Interviewer: The target is a PqqD family protein from Micromonospora.

Target sequence: MTRRVDVTSAVPSVRLDARLRRVGGELIVAGPDHEKAHGREPLTLSYTAEVIFRGIDGSRSLDRISDLVAADFEIPAEEIVDDVVELIDELVHAGVVEYLS

Starting nanobody: QVQLVETGGGLVQTGGSLRLSCKASGRTSSINQIGWFRQAPGKERDFVAKIRWIDGSTTYADSVKGRFTISRDNASNMVYLLMNNLKPEDTAVYYCAALVYEEDDNGRPDWNFYWGQGTQVTVSS

Computed backbone of the complex, before any changes:
Amino acid sequence: MTRRVDVTSAVPSVRLDARLRRVGGELIVAGPDHEKAHGREPLTLSYTAEVIFRGIDGSRSLDRISDLVAADFEIPAEEIVDDVVELIDELVHAGVVEYLS
Amino acid sequence: QVQLVETGGGLVQTGGSLRLSCKASGRTSSINQIGWFRQAPGKERDFVAKIRWIDGSTTYADSVKGRFTISRDNASNMVYLLMNNLKPEDTAVYYCAALVYEEDDNGRPDWNFYWGQGTQVTVSS
């Protein structure tokens, strides 16, 4: 029996070994010991990106994170879900977030 | 809302072993990950090892793989770091740290890192 997991049903979790710092009011994030970050570039999170990032709790799917963020901005979830998926994929690539399997 | 207390540090000779303990108290049901960092004098705090609460998976820094083992006791909220074959370069203050998922005062999702006060490990040559 094979379960097909939709991208929006995936569950992200922040990595304990991620490196986070706040500079000038902006949150800057990077993965651990950074040979995987080929450009060696930390990510600076916008206000919207930080709201999305804070919604990660290791139990919410991308769909559920999108619902929470959409409610916070008072917009329909379908208007934000692509941004949520894109940001979280970028954070996974950077080594800041990991998907649970 | 989470307090972490480390014990088990001390002085040991090269090749020796120590076991560090971290006791978590407070709202421990929301711990997502717990682990160990270390900081040698004049250096940045470095990751050592972590354990993820949901599935028990472990991750180690390359410098300690094969020598250090992280484990936990679910019933007691204790996390252990068994350090074997210690080297002088392992000398540092060892900190327990936890990633805890919480809510802010408005019920919005949030998360925080909590840190213990550290325990000194000194490895003499």

All structures and binding outcomes here are computed, not measured.

Numbering sequentially along each chain, the first trial changes the binder's Q to M at position 33, in CDR1. What happens?

Designer: It ranks far worse. Q33 lies against target L16 and hydrogen-bonds to the backbone of V14 and L16. Methionine cannot replace those bonds, which may be why no reliable complex emerges.

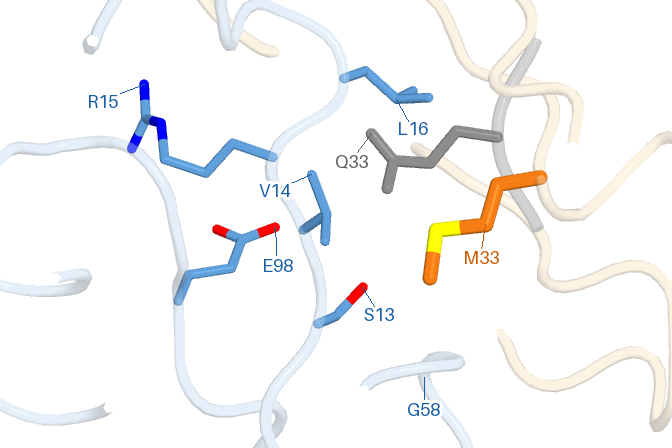
Q to M at position 33 near target V14 and L16, with the old side chain gray, the new orange and target residues blue. These views use one predicted model apiece and draw its polar contacts as dashes; a bond that most other predictions lack is treated as absent in the text.

Interviewer: And K to Q at position 50, in CDR2?

Designer: It is predicted to be neutral, so K50 stays. Glutamine trades a salt bridge with target E98 for a hydrogen bond, but also removes a positive charge near target R15. These effects may cancel.

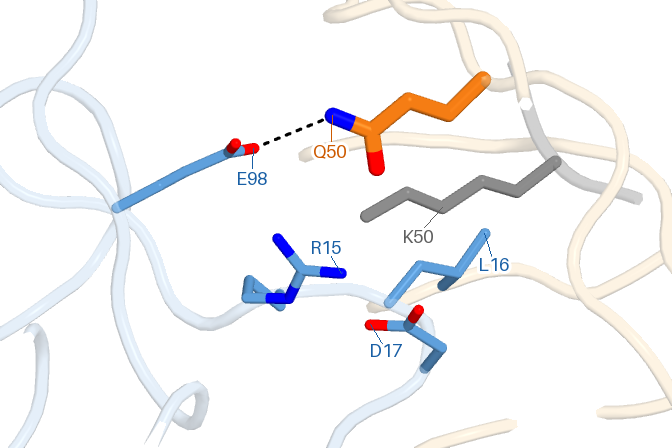
K to Q at position 50, with target R15, L16 and E98.

Interviewer: What about W to T at position 111, in CDR3?

Designer: That brings a large predicted gain and becomes the incumbent. Tryptophan contacts target L20, F53 and R54, whereas threonine meets V14. Binder L99 gains contact with target L16, and binder Y101 with V14, so the smaller residue may let the loop settle closer.

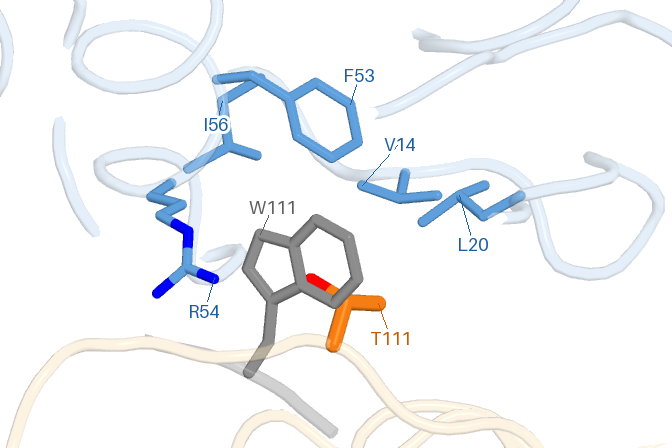
W to T at position 111, with target V14, L20, F53 and R54.

Interviewer: Back in CDR1, N to R at position 32?

Designer: Predicted affinity falls sharply. In the incumbent, N32 only grazes target S13, D57 and G58. The arginine variant has no dependable pose, perhaps because the long side chain lacks room.

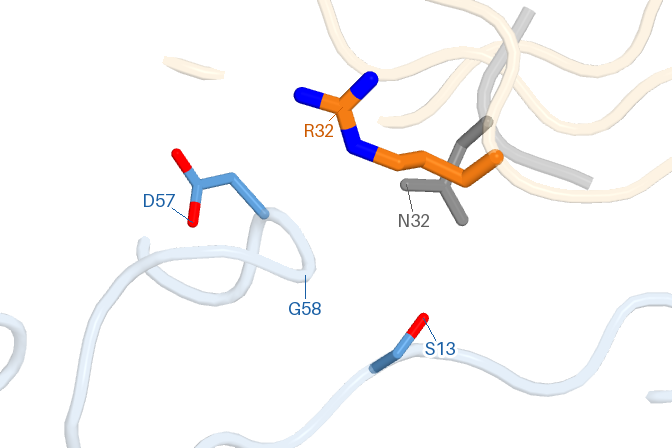
N to R at position 32, with target S13, D57 and G58.

Interviewer: How does F to E at position 113, in CDR3, fare?

Designer: It ranks worse. Phenylalanine rests against target L16 and L20, while glutamate hardly reaches them and the binder shifts. A charge probably suits these leucines poorly.

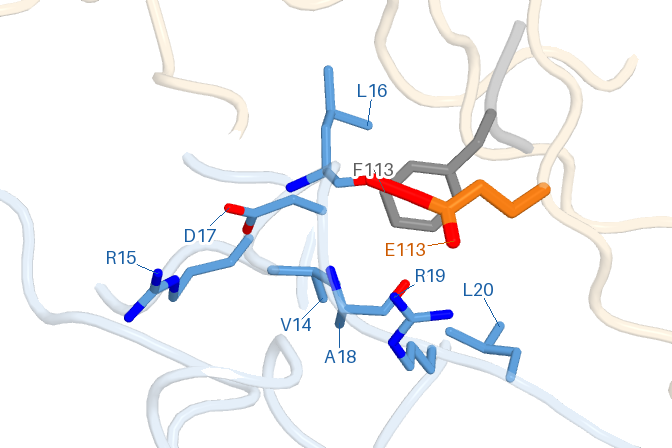
F to E at position 113, with target L16 and L20.

Interviewer: Y to F at position 101, also in CDR3?

Designer: A large predicted loss. Y101 hydrogen-bonds to target S13 and the V14 backbone while touching V14, I56 and D57. With phenylalanine the binder moves, and the ring ends up by target F53 and R54. The hydroxyl seems to anchor the loop.

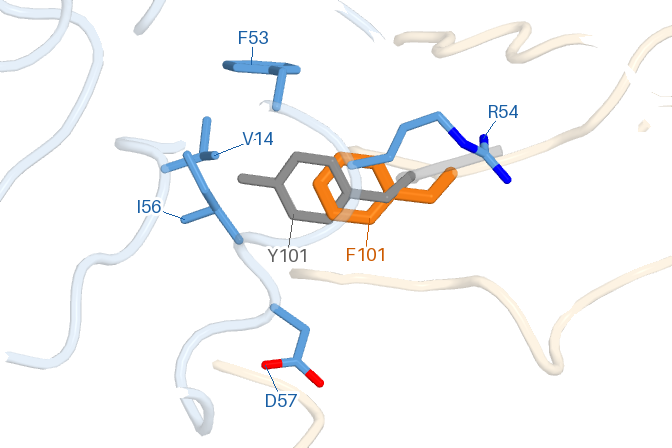
Y to F at position 101 near target V14, F53 and R54, with the old binder laid onto the new pose.

Interviewer: Further along that loop, P to E at position 109?

Designer: It is predicted to impair binding severely. Proline lies against target R54 and hydrogen-bonds to it through the backbone. Glutamate gives that up and sits beside the like-charged target D57, costs that apparently outweigh its new salt bridge with R60.

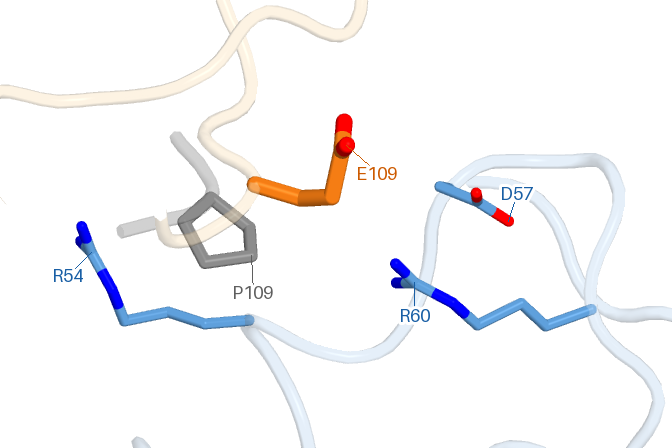
P to E at position 109, with target R54, D57 and R60.

Interviewer: What does L to W at position 99, in CDR3, do?

Designer: It ranks far worse. Leucine nestles against target V14 and L16, and with tryptophan no convincing arrangement is found. The bulky rings plausibly do not fit there.

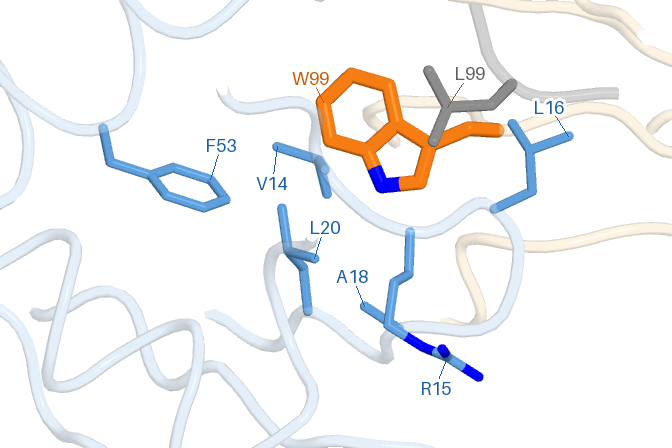
L to W at position 99, with target V14 and L16.

Interviewer: And T to D at position 111?

Designer: Predicted affinity drops steeply. Threonine touches target V14, but aspartate leaves the binder's placement uncertain. Small size alone seems insufficient, since a charge is costly beside a nonpolar surface.

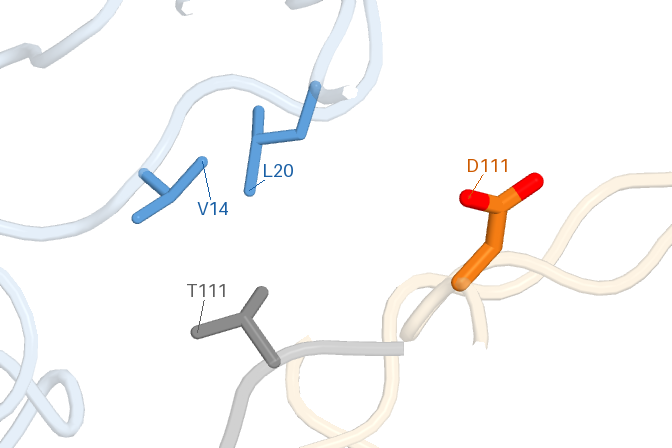
T to D at position 111 near target V14 and L20, with the variant laid onto the earlier pose.

Interviewer: In CDR2, R to W at position 52?

Designer: This substitution is predicted to be beneficial, and the incumbent now carries W52 with T111. Arginine touches only target L100, whereas tryptophan spreads across S13, E98 and L100. That broader coverage likely explains the gain.

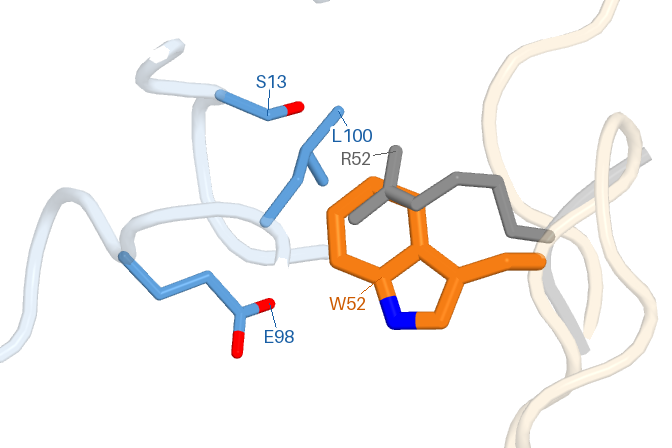
R to W at position 52, with target S13, E98 and L100.

Interviewer: What comes of F to D at position 113?

Designer: A heavy predicted loss. The ring that covers target L16 and L20 is gone, and the complex cannot be modelled with confidence. As with glutamate, an acid appears unable to replace that hydrophobic contact.

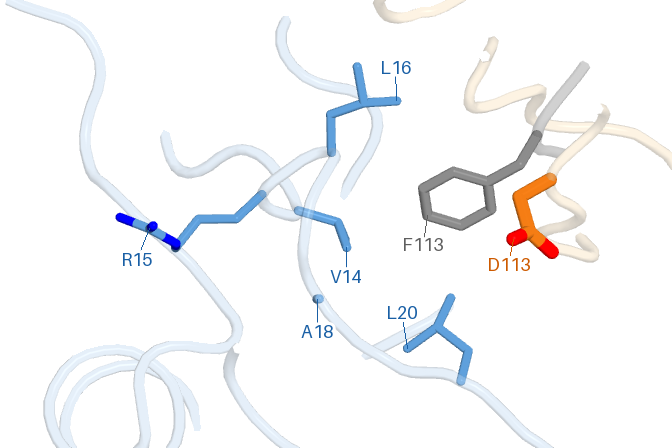
F to D at position 113, with target L16 and L20.

Interviewer: With W52 present, how does Y to F at position 101 do?

Designer: Again it ranks far worse. The bonds to target S13 and V14 disappear, the binder shifts, and the ring moves to target R54. Binder N32 and Q33 also lose their bonds to S13, suggesting that the hydroxyl supports a wider network.

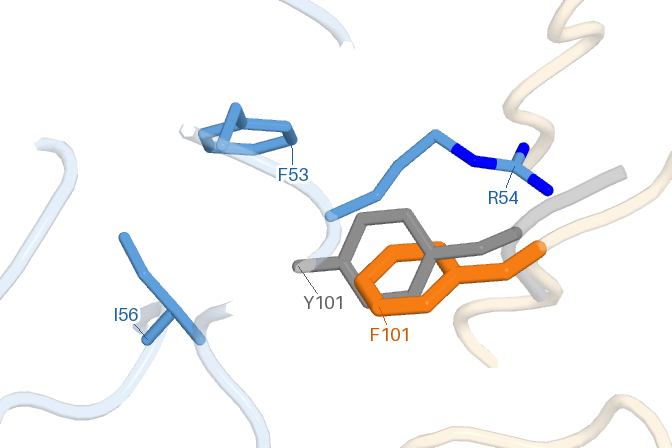
Y to F at position 101 near target R54 and I56, with the old binder laid onto the new pose.

Interviewer: G to F at position 35, in CDR1?

Designer: It is predicted to be strongly deleterious. Glycine just brushes target L16, and the variant yields no trustworthy pose. Having no side chain may be what leaves space for that leucine.

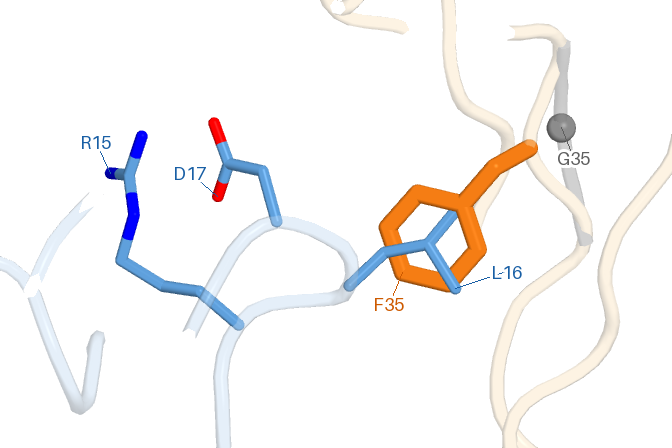
G to F at position 35 near target L16, with the variant laid onto the earlier pose.

Interviewer: And L to I at position 99?

Designer: Predicted affinity falls a long way. Both residues contact target V14 and L16, so the contacts do not explain it. Isoleucine branches closer to the backbone, and that shape might matter.

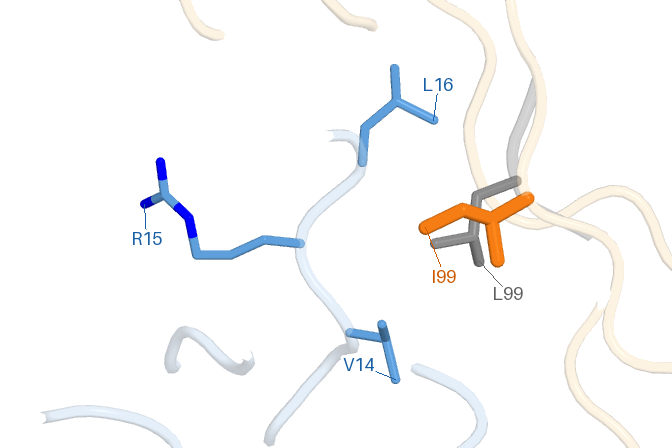
L to I at position 99, with target V14 and L16.

Interviewer: What about P to V at position 109?

Designer: It is predicted to improve binding and joins the incumbent. Valine keeps proline's contacts with target R54, adds a backbone-to-backbone hydrogen bond there, and reaches I56 and D57. Binder E103 and G107 also engage target R60. Unlike proline, valine has a backbone NH, and unlike glutamate it is uncharged, a combination that probably suits this spot.

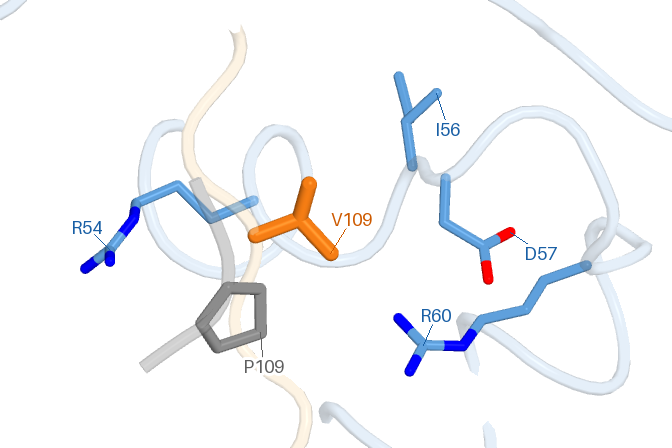
P to V at position 109, with target R54, I56, D57 and R60.

Interviewer: N to S at position 32?

Designer: It ranks about the same, and N32 stays. Asparagine hydrogen-bonds to target S13 in this incumbent, while serine scarcely touches it, so that bond seems dispensable.

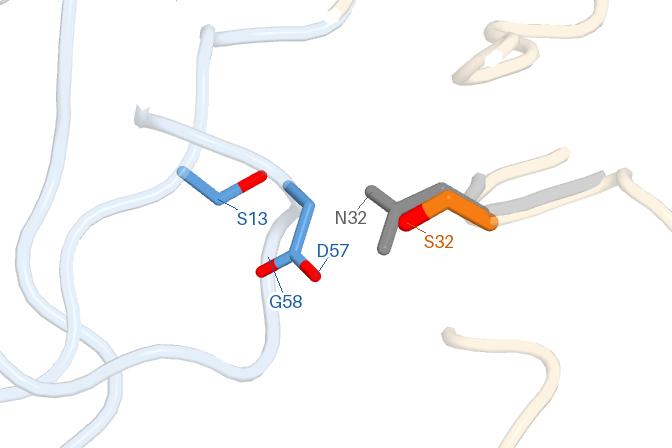
N to S at position 32, with target S13, D57 and G58.

Interviewer: How does Y to D at position 101 turn out?

Designer: As a large predicted loss. Tyrosine bonds to target S13 and V14 and lies along I56, D57 and G58, whereas aspartate gives no credible docking. It is presumably too short, and its charge may repel D57.

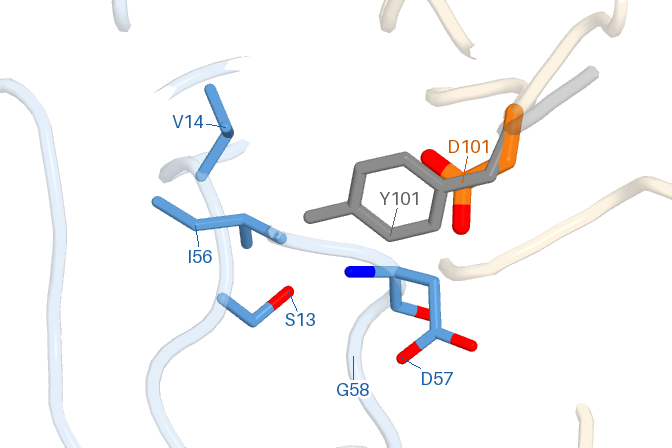
Y to D at position 101 near target S13, V14 and D57, with the variant laid onto the earlier pose.

Interviewer: And L to Y at position 99?

Designer: It ranks far worse. Leucine's fit against target V14 and L16 gives way to an uncertain pose. Taken with tryptophan and isoleucine, this suggests a site selective for shape.

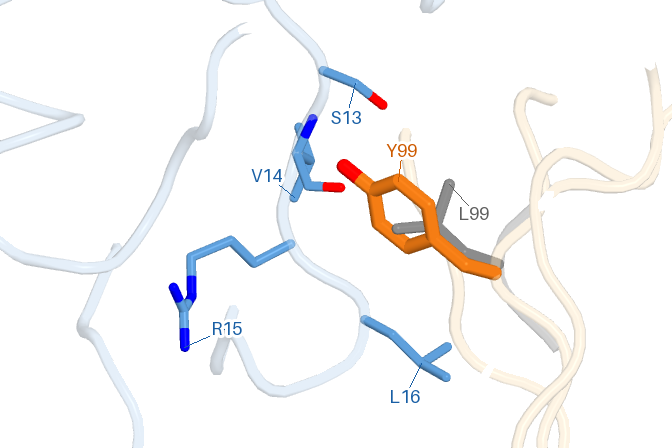
L to Y at position 99 near target V14 and L16, with the variant laid onto the earlier pose.

Interviewer: Which design is best overall?

Designer: The one combining W to T at position 111, R to W at position 52 and P to V at position 109. It ranks far better than the start, and its predicted interface is confident.

Final sequence: QVQLVETGGGLVQTGGSLRLSCKASGRTSSINQIGWFRQAPGKERDFVAKIWWIDGSTTYADSVKGRFTISRDNASNMVYLLMNNLKPEDTAVYYCAALVYEEDDNGRVDTNFYWGQGTQVTVSS

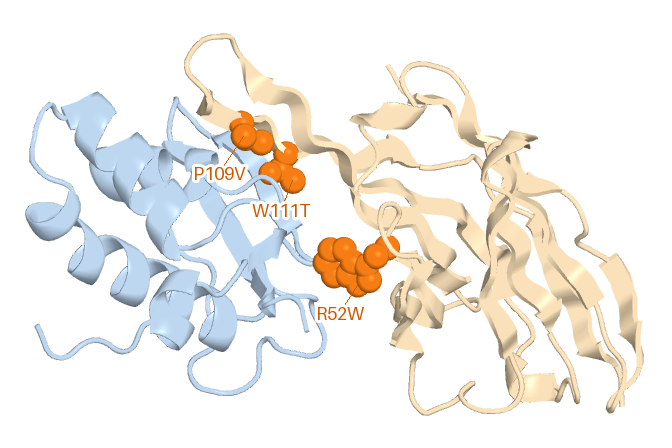
The final complex, with the target pale blue, the binder pale orange and the changed side chains as orange spheres.

Interviewer: What does this target want from a binder?

Designer: The predictions favor close-fitting, uncharged side chains over target V14, L16 and L20: leucine at binder position 99, threonine at 111 and phenylalanine at 113, with glycine at 35. They also favor hydrogen bonds to target S13 and the nearby backbone, supplied by binder Q33 and Y101.

Around that core, tryptophan at 52 covers target E98 and L100, and valine at 109 pairs with the backbone of target R54. Binder E103, R108 and D110 form salt bridges with target R60, D72 and R54 respectively, though no trial tests them. Position 50 tolerates glutamine, and 32 tolerates serine.

The predictions argue against acids at 101, 109, 111 and 113, added bulk at 32, 35, 99 and 111, and even conservative swaps that remove the hydroxyl of Y101 or reshape L99.